User: How can a small helical protein hold a surface that mixes acidic side chains, exposed backbone and a hydrophobic patch? My target is a CdiI immunity protein domain-containing protein from Myxococcota, and the design is an 85-residue minibinder.

Target: MNTRDERLRQFFGGSFHQDWDAEGAASWQDVIKHYAATVPRPLVVGIRNDLEEWLNESANDESQNLPPSFGCDYDPRSDGFTERQWVSQIVAELDRLLQN

Starting design: SNLDEIADKLLKKLKFYVDRLEKANAPDSLISSLKSVIDKLEAAKKSGDPTLLKEAIETAISMNAMIQSKMPFYDARIAELEAQQ

Reply: It has to pair the polar groups it buries while fitting against the nonpolar ones. Binder helix 2 and the preceding loop lie along the target from Q10 to D19. Helix 3 runs from the target's hydrophobic V39, P40 and L43 to its acidic D19 and E23. All structures here are computed, so every binding effect is a prediction, not a measurement.

User: The first round mutates the binder with M66→Y. Is that beneficial, detrimental or neutral?

Reply: Strongly detrimental, by prediction. M66 on helix 3 rests against target Y35 and V39, and the variant has no reliable bound pose. A rigid ring may fit these particular surroundings less easily than flexible methionine. The starting design stays.

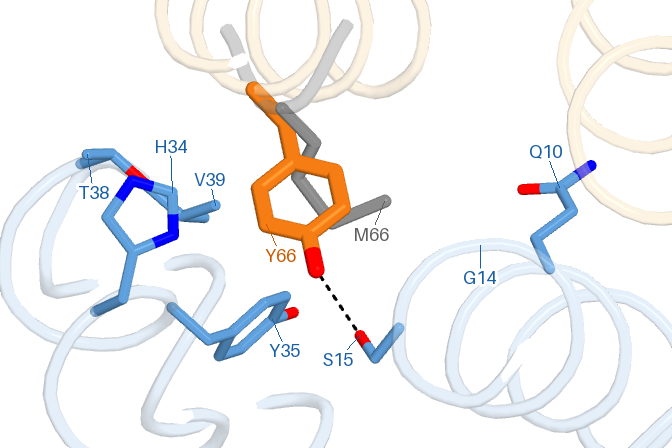
M66→Y near target S15, Y35 and V39, with the old side chain gray, the new one orange and target residues blue. Here and below, any dashes link polar atoms that lie close in one sampled model; a bond that most other predictions lack is treated as absent in the text.

User: Is S69→D with F73→L favourable or unfavourable for binding?

Reply: Very unfavourable in the model. On helix 3, S69 hydrogen-bonds to target H34 and F73 covers target A22 and E23. The variant cannot be placed with confidence. Added negative charge near an acidic surface could be responsible, as could losing the ring.

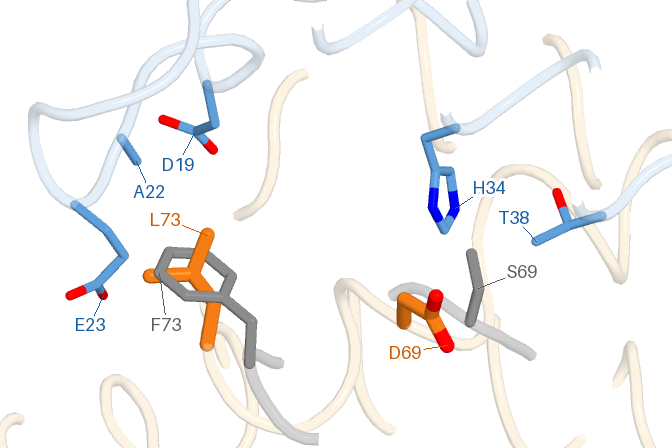
S69→D and F73→L with target A22, E23 and H34.

User: Is the variant with T59→F and M66→Y a poorer binder than the best design so far?

Reply: No, it is predicted to bind better, and both mutations carry forward. On helix 3, T59 only grazes target R7 and Q10, whereas F59 lies against target Q10 and L43. Y66 keeps methionine's partners, adds target H34 and T38, and hydrogen-bonds to target S15. Helix 2 adjusts too, with binder S29 leaving target G71 to bond with the backbone of target G13.

Since Y66 alone fares badly, F59 appears to make it workable, perhaps by changing how the binder sits. What F59 does alone is unknown.

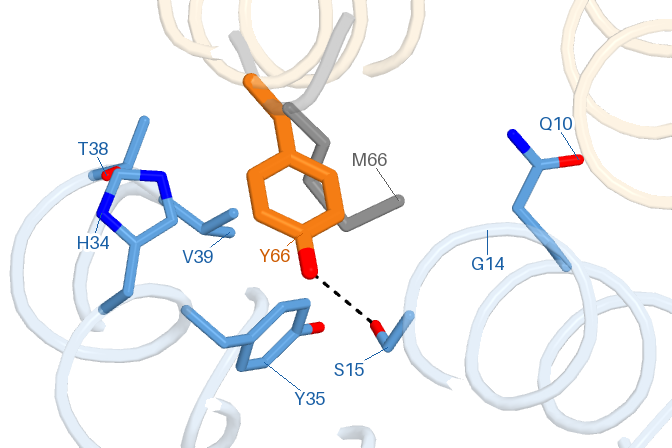
M66→Y among target S15, H34, Y35, T38 and V39.

User: Does D28→A weaken or strengthen the binder's grip?

Reply: It weakens the predicted grip, so D28 stays. Neither residue has a lasting target contact, so the interface offers no explanation. Aspartate may help stabilize the start of helix 2.

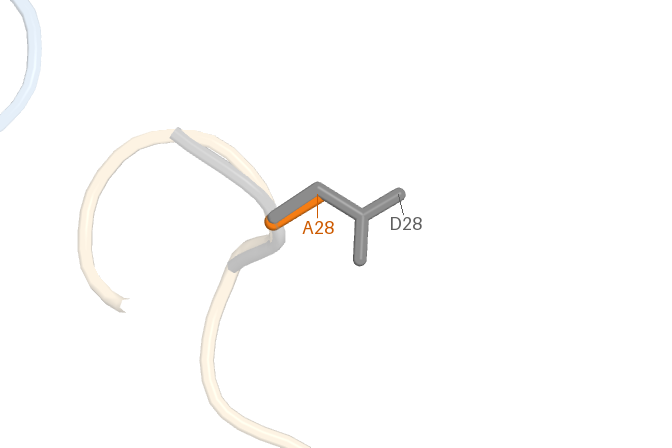
D28→A, with no target residue close enough to draw.

User: Which label fits L30→T with S33→Q: beneficial, detrimental or neutral?

Reply: Detrimental, by a wide predicted margin. On helix 2, L30 fits against target G14 and H17, and S33 meets target Q10. No dependable complex emerges after the change. Threonine may cover the exposed glycine poorly, or glutamine may crowd the approach.

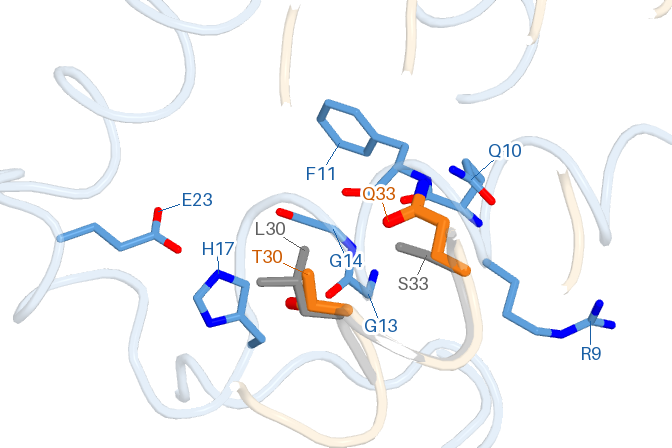
L30→T and S33→Q laid onto the earlier pose, near target Q10, G14 and H17.

User: Does S33→K with R77→H favour binding or work against it?

Reply: It is expected to work heavily against it, and the pose becomes uncertain. Lysine puts a long charged chain where binder S33 meets target Q10. Histidine, shorter than arginine and mostly neutral, is unlikely to preserve the salt bridge from R77 on helix 3 to target D19.

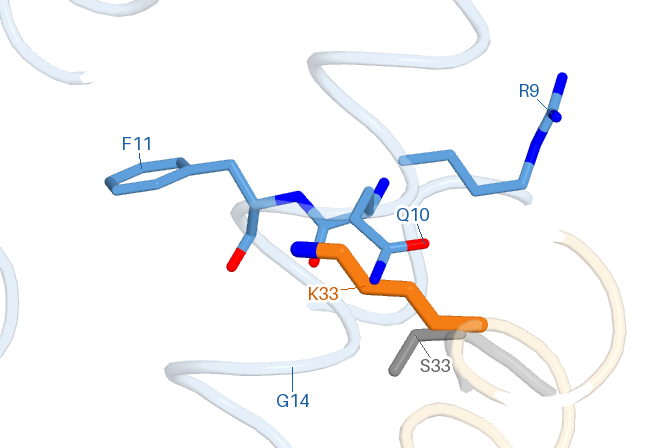
S33→K laid onto the earlier pose, near target R9 and Q10.

User: Do L30→A and M63→Y make a poorer binder?

Reply: Yes, a far poorer one is predicted, with no settled placement. Alanine probably cannot fill leucine's space against target G14 and H17. However, M63 on helix 3 only skims target V39 and L43, and a ring there could bring its own problems.

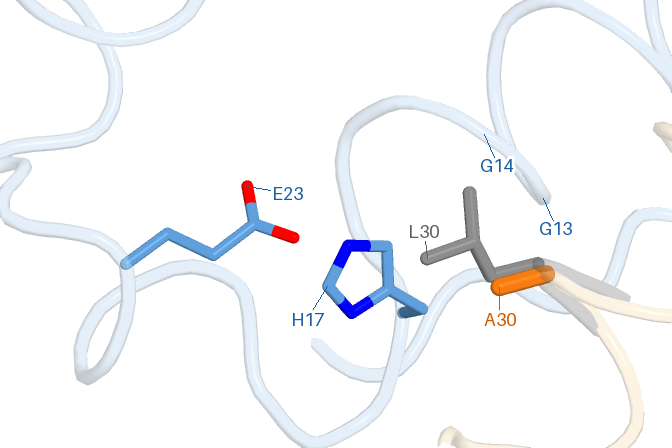
L30→A laid onto the earlier pose, beside target G14 and H17.

User: Does F59→D with K70→Q tighten or loosen the grip?

Reply: It loosens the modelled grip greatly, leaving no trustworthy pose. Aspartate replaces the ring lying against target Q10 and L43 with a charge. K70 on helix 3 bonds to the backbone of target G14 and forms a salt bridge with target E23, which neutral glutamine cannot do. Either loss might be enough.

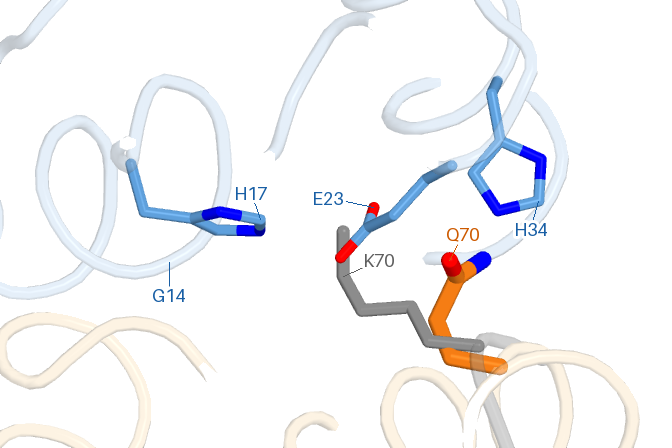
K70→Q laid onto the earlier pose, near target G14 and E23.

User: Choose a label for S69→T: beneficial, detrimental or neutral.

Reply: Beneficial, according to the prediction. Threonine keeps the hydrogen bond to target H34 and also nestles against that residue. Its extra methyl group probably adds contact without sacrificing the hydroxyl. T69 joins F59 and Y66 in the best design so far.

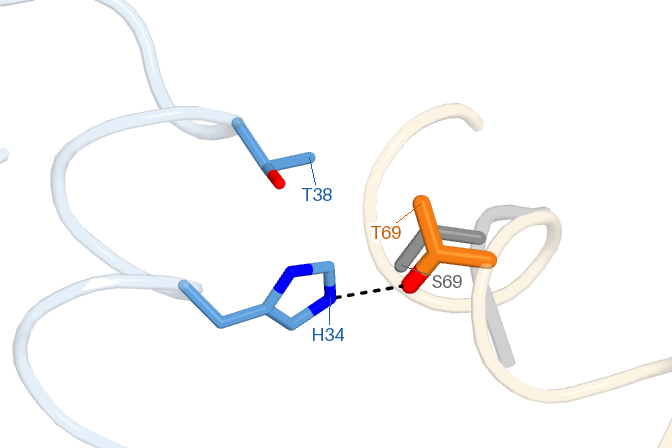
S69→T beside target H34 and T38.

User: Is F59→Y with F73→Y favourable or unfavourable?

Reply: Highly unfavourable for predicted binding, with no convincing complex. Binder F59 meets target Q10 and L43, and binder F73 meets target A22 and E23. Each ring gains only a hydroxyl, so at least one site may lack the room or a bonding partner for it.

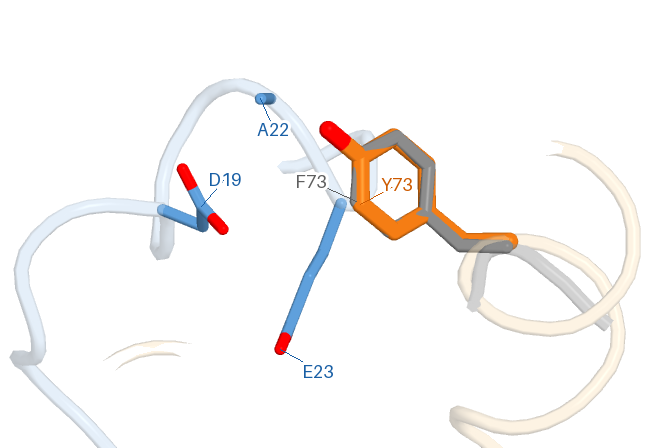
F73→Y laid onto the earlier pose, near target D19, A22 and E23.

User: Is the V37→I variant poorer than the best design so far?

Reply: No, it is predicted to be about equivalent. On helix 2, the longer isoleucine reaches target Q10, which valine hardly touches, but binder Y66 loses contact with target T38. The two effects may cancel, and V37 stays.

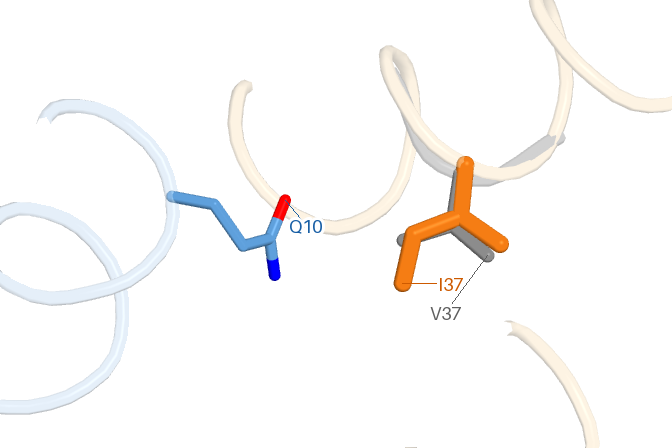
V37→I beside target Q10.

User: Does A65→L strengthen or weaken the hold?

Reply: It sharply weakens the computed hold. At this helix 3 position, both residues merely brush target T38. The larger side chain gains nothing visible, but the contacts do not explain so large a drop.

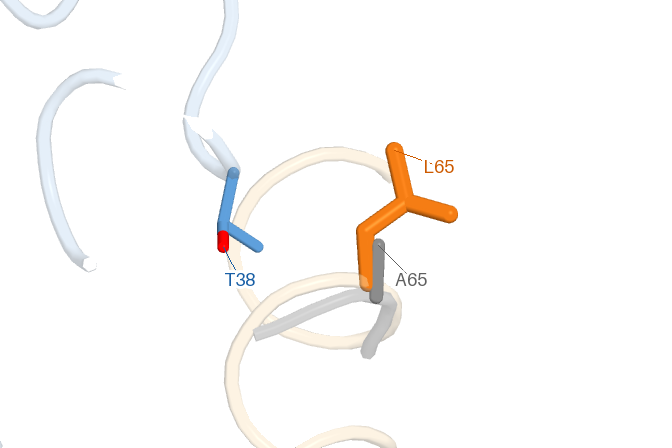
A65→L beside target T38.

User: Is L52→F with Y74→F beneficial, detrimental or neutral?

Reply: Severely detrimental in the prediction, with the binding position unresolved. Both are on helix 3, where L52 scarcely reaches target M1, while Y74 leans on target E23 and hydrogen-bonds to it. Losing that hydroxyl is a plausible cause, though extra bulk at binder position 52 may contribute.

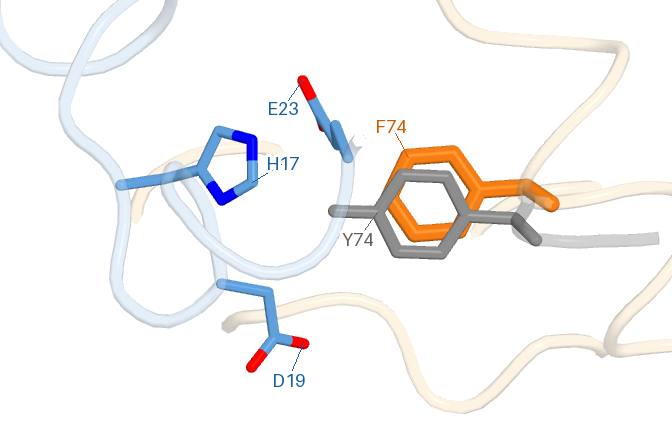
Y74→F near target H17, D19 and E23.

User: State whether L30→V with F59→Q is favourable or unfavourable.

Reply: Very unfavourable, as modelled, and no clear pose remains. Valine shortens the reach toward target G14 and H17, and glutamine removes the aromatic face against target Q10 and L43. Both plausibly cost nonpolar contact, but this round cannot separate them.

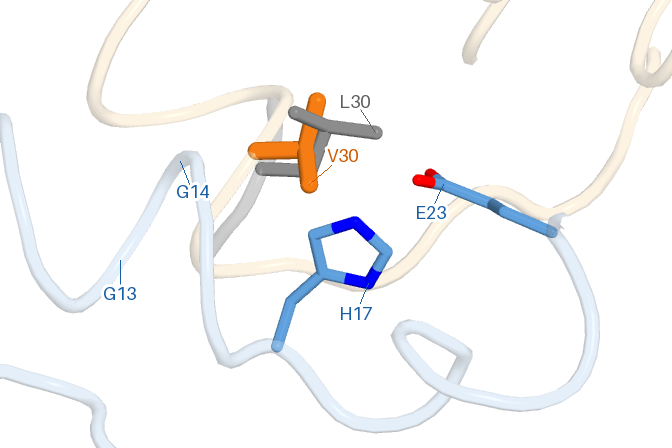
L30→V laid onto the earlier pose, near target G13, G14 and H17.

User: Does S29→D give a poorer binder?

Reply: Yes, a much poorer one by prediction, without a reliable placement. S29 on helix 2 sits against target G13 and hydrogen-bonds to its backbone. Aspartate is larger and charged, and its side chain normally cannot donate a hydrogen bond, so it probably suits this close approach badly.

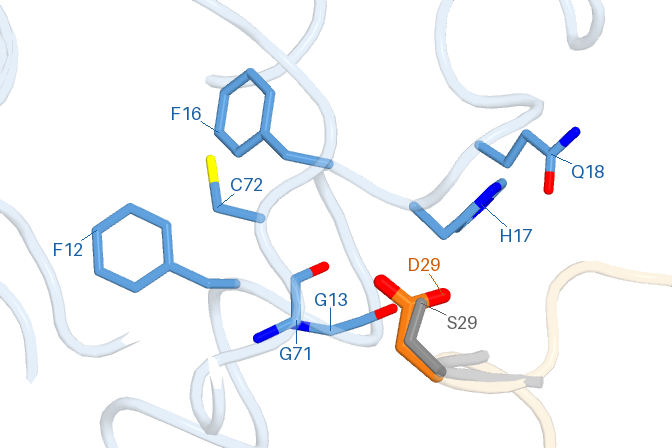
S29→D laid onto the earlier pose, near target G13, H17 and G71.

User: Is the grip weaker or stronger with K40→R and A65→G?

Reply: Much weaker, the model suggests. K40 on helix 2 touches target N2 and forms a salt bridge with target E6, while arginine keeps only the N2 contact. Binder S33 also trades packing against target Q10 for a bond to its backbone. G65, like alanine, hardly meets target T38, but it may destabilize helix 3. The lost bridge and a looser helix are both possible causes.

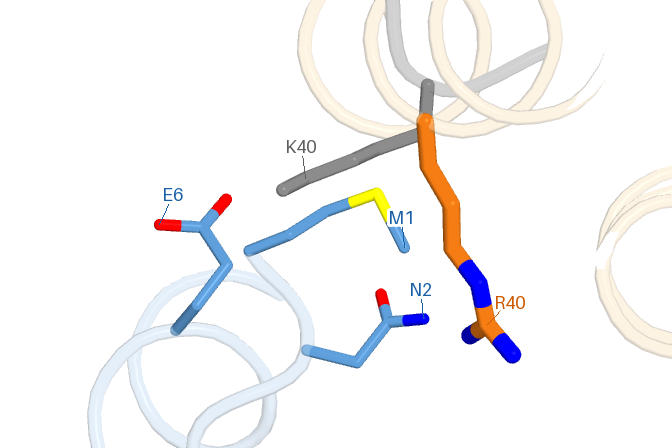
K40→R near target M1, N2 and E6.

User: Would you label S33→Y with M63→E beneficial, detrimental or neutral?

Reply: Detrimental, with a large predicted loss and no well-defined complex. Tyrosine may be too bulky where binder S33 meets target Q10. Binder M63 lightly touches target Q10 and V39, so glutamate there might bury an unpaired charge.

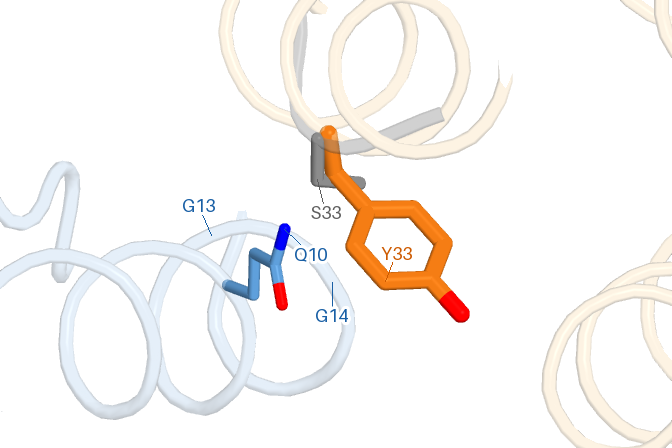
S33→Y near target Q10, G13 and G14.

User: Is K15→Q with S36→Y favourable or unfavourable?

Reply: Favourable in the prediction, and both mutations are kept. On helix 2, S36 by now only grazes target Q10, whereas Y36 spreads across target E6 and Q10, although binder K40 loses its contact with target N2. Position 15 on helix 1 has no persistent target contact before or after. The ring's added coverage is a plausible reason, but neither mutation is tested alone.

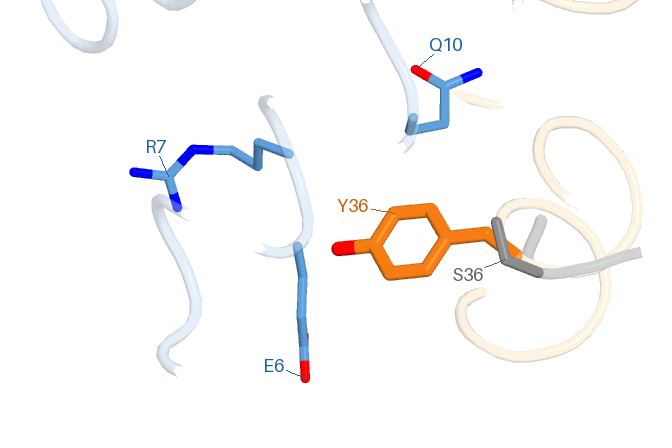
S36→Y near target E6, R7 and Q10.

User: Which design is best overall?

Reply: The one carrying K15→Q, S36→Y, T59→F, M66→Y and S69→T. It is predicted to bind far better than the start, with a confidently modelled interface.

Final design: SNLDEIADKLLKKLQFYVDRLEKANAPDSLISSLKYVIDKLEAAKKSGDPTLLKEAIEFAISMNAYIQTKMPFYDARIAELEAQQ

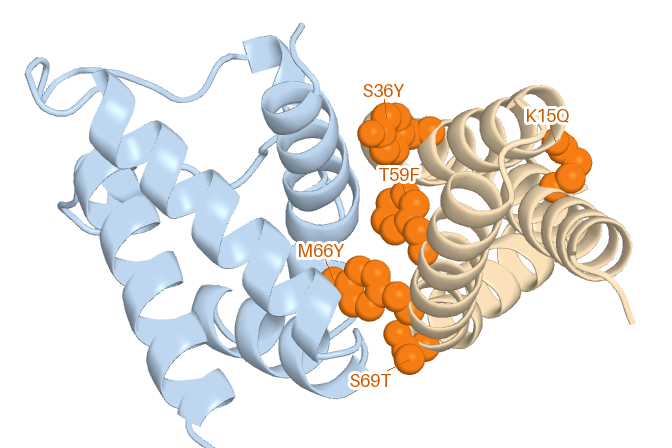
The whole final complex, with the target pale blue, the binder pale orange and side chains that differ from the start as orange spheres.

User: What does this target want from a binder?

Reply: The predictions favor aromatic rings at particular places: binder Y36 over target E6 and Q10, binder F59 against target Q10, and binder Y66 among target H34, Y35, T38 and V39, with a hydrogen bond to target S15. Y66 is favored only alongside F59. At binder position 69, threonine offers target H34 both a hydroxyl and some packing.

Near the target's exposed backbone at G13 and G14, they favor the binder's small S29 and full-length L30, with S33 nearby and P27 against the target's H17 to D19 loop. On the acidic side, binder K70 and R77 pair with target E23 and D19, while binder F73 covers target A22 and E23 and binder Y74 bonds to that glutamate. Of these, only S29 is tested alone, so the others are less certain.

The predictions argue against aspartate at binder position 29, leucine at 65 and alanine in place of D28. More tentatively, the paired mutations suggest avoiding a shorter side chain at 30, a larger one at 33, polar groups at 59, and any change that removes a salt bridge or hydrogen bond to the target's acidic residues.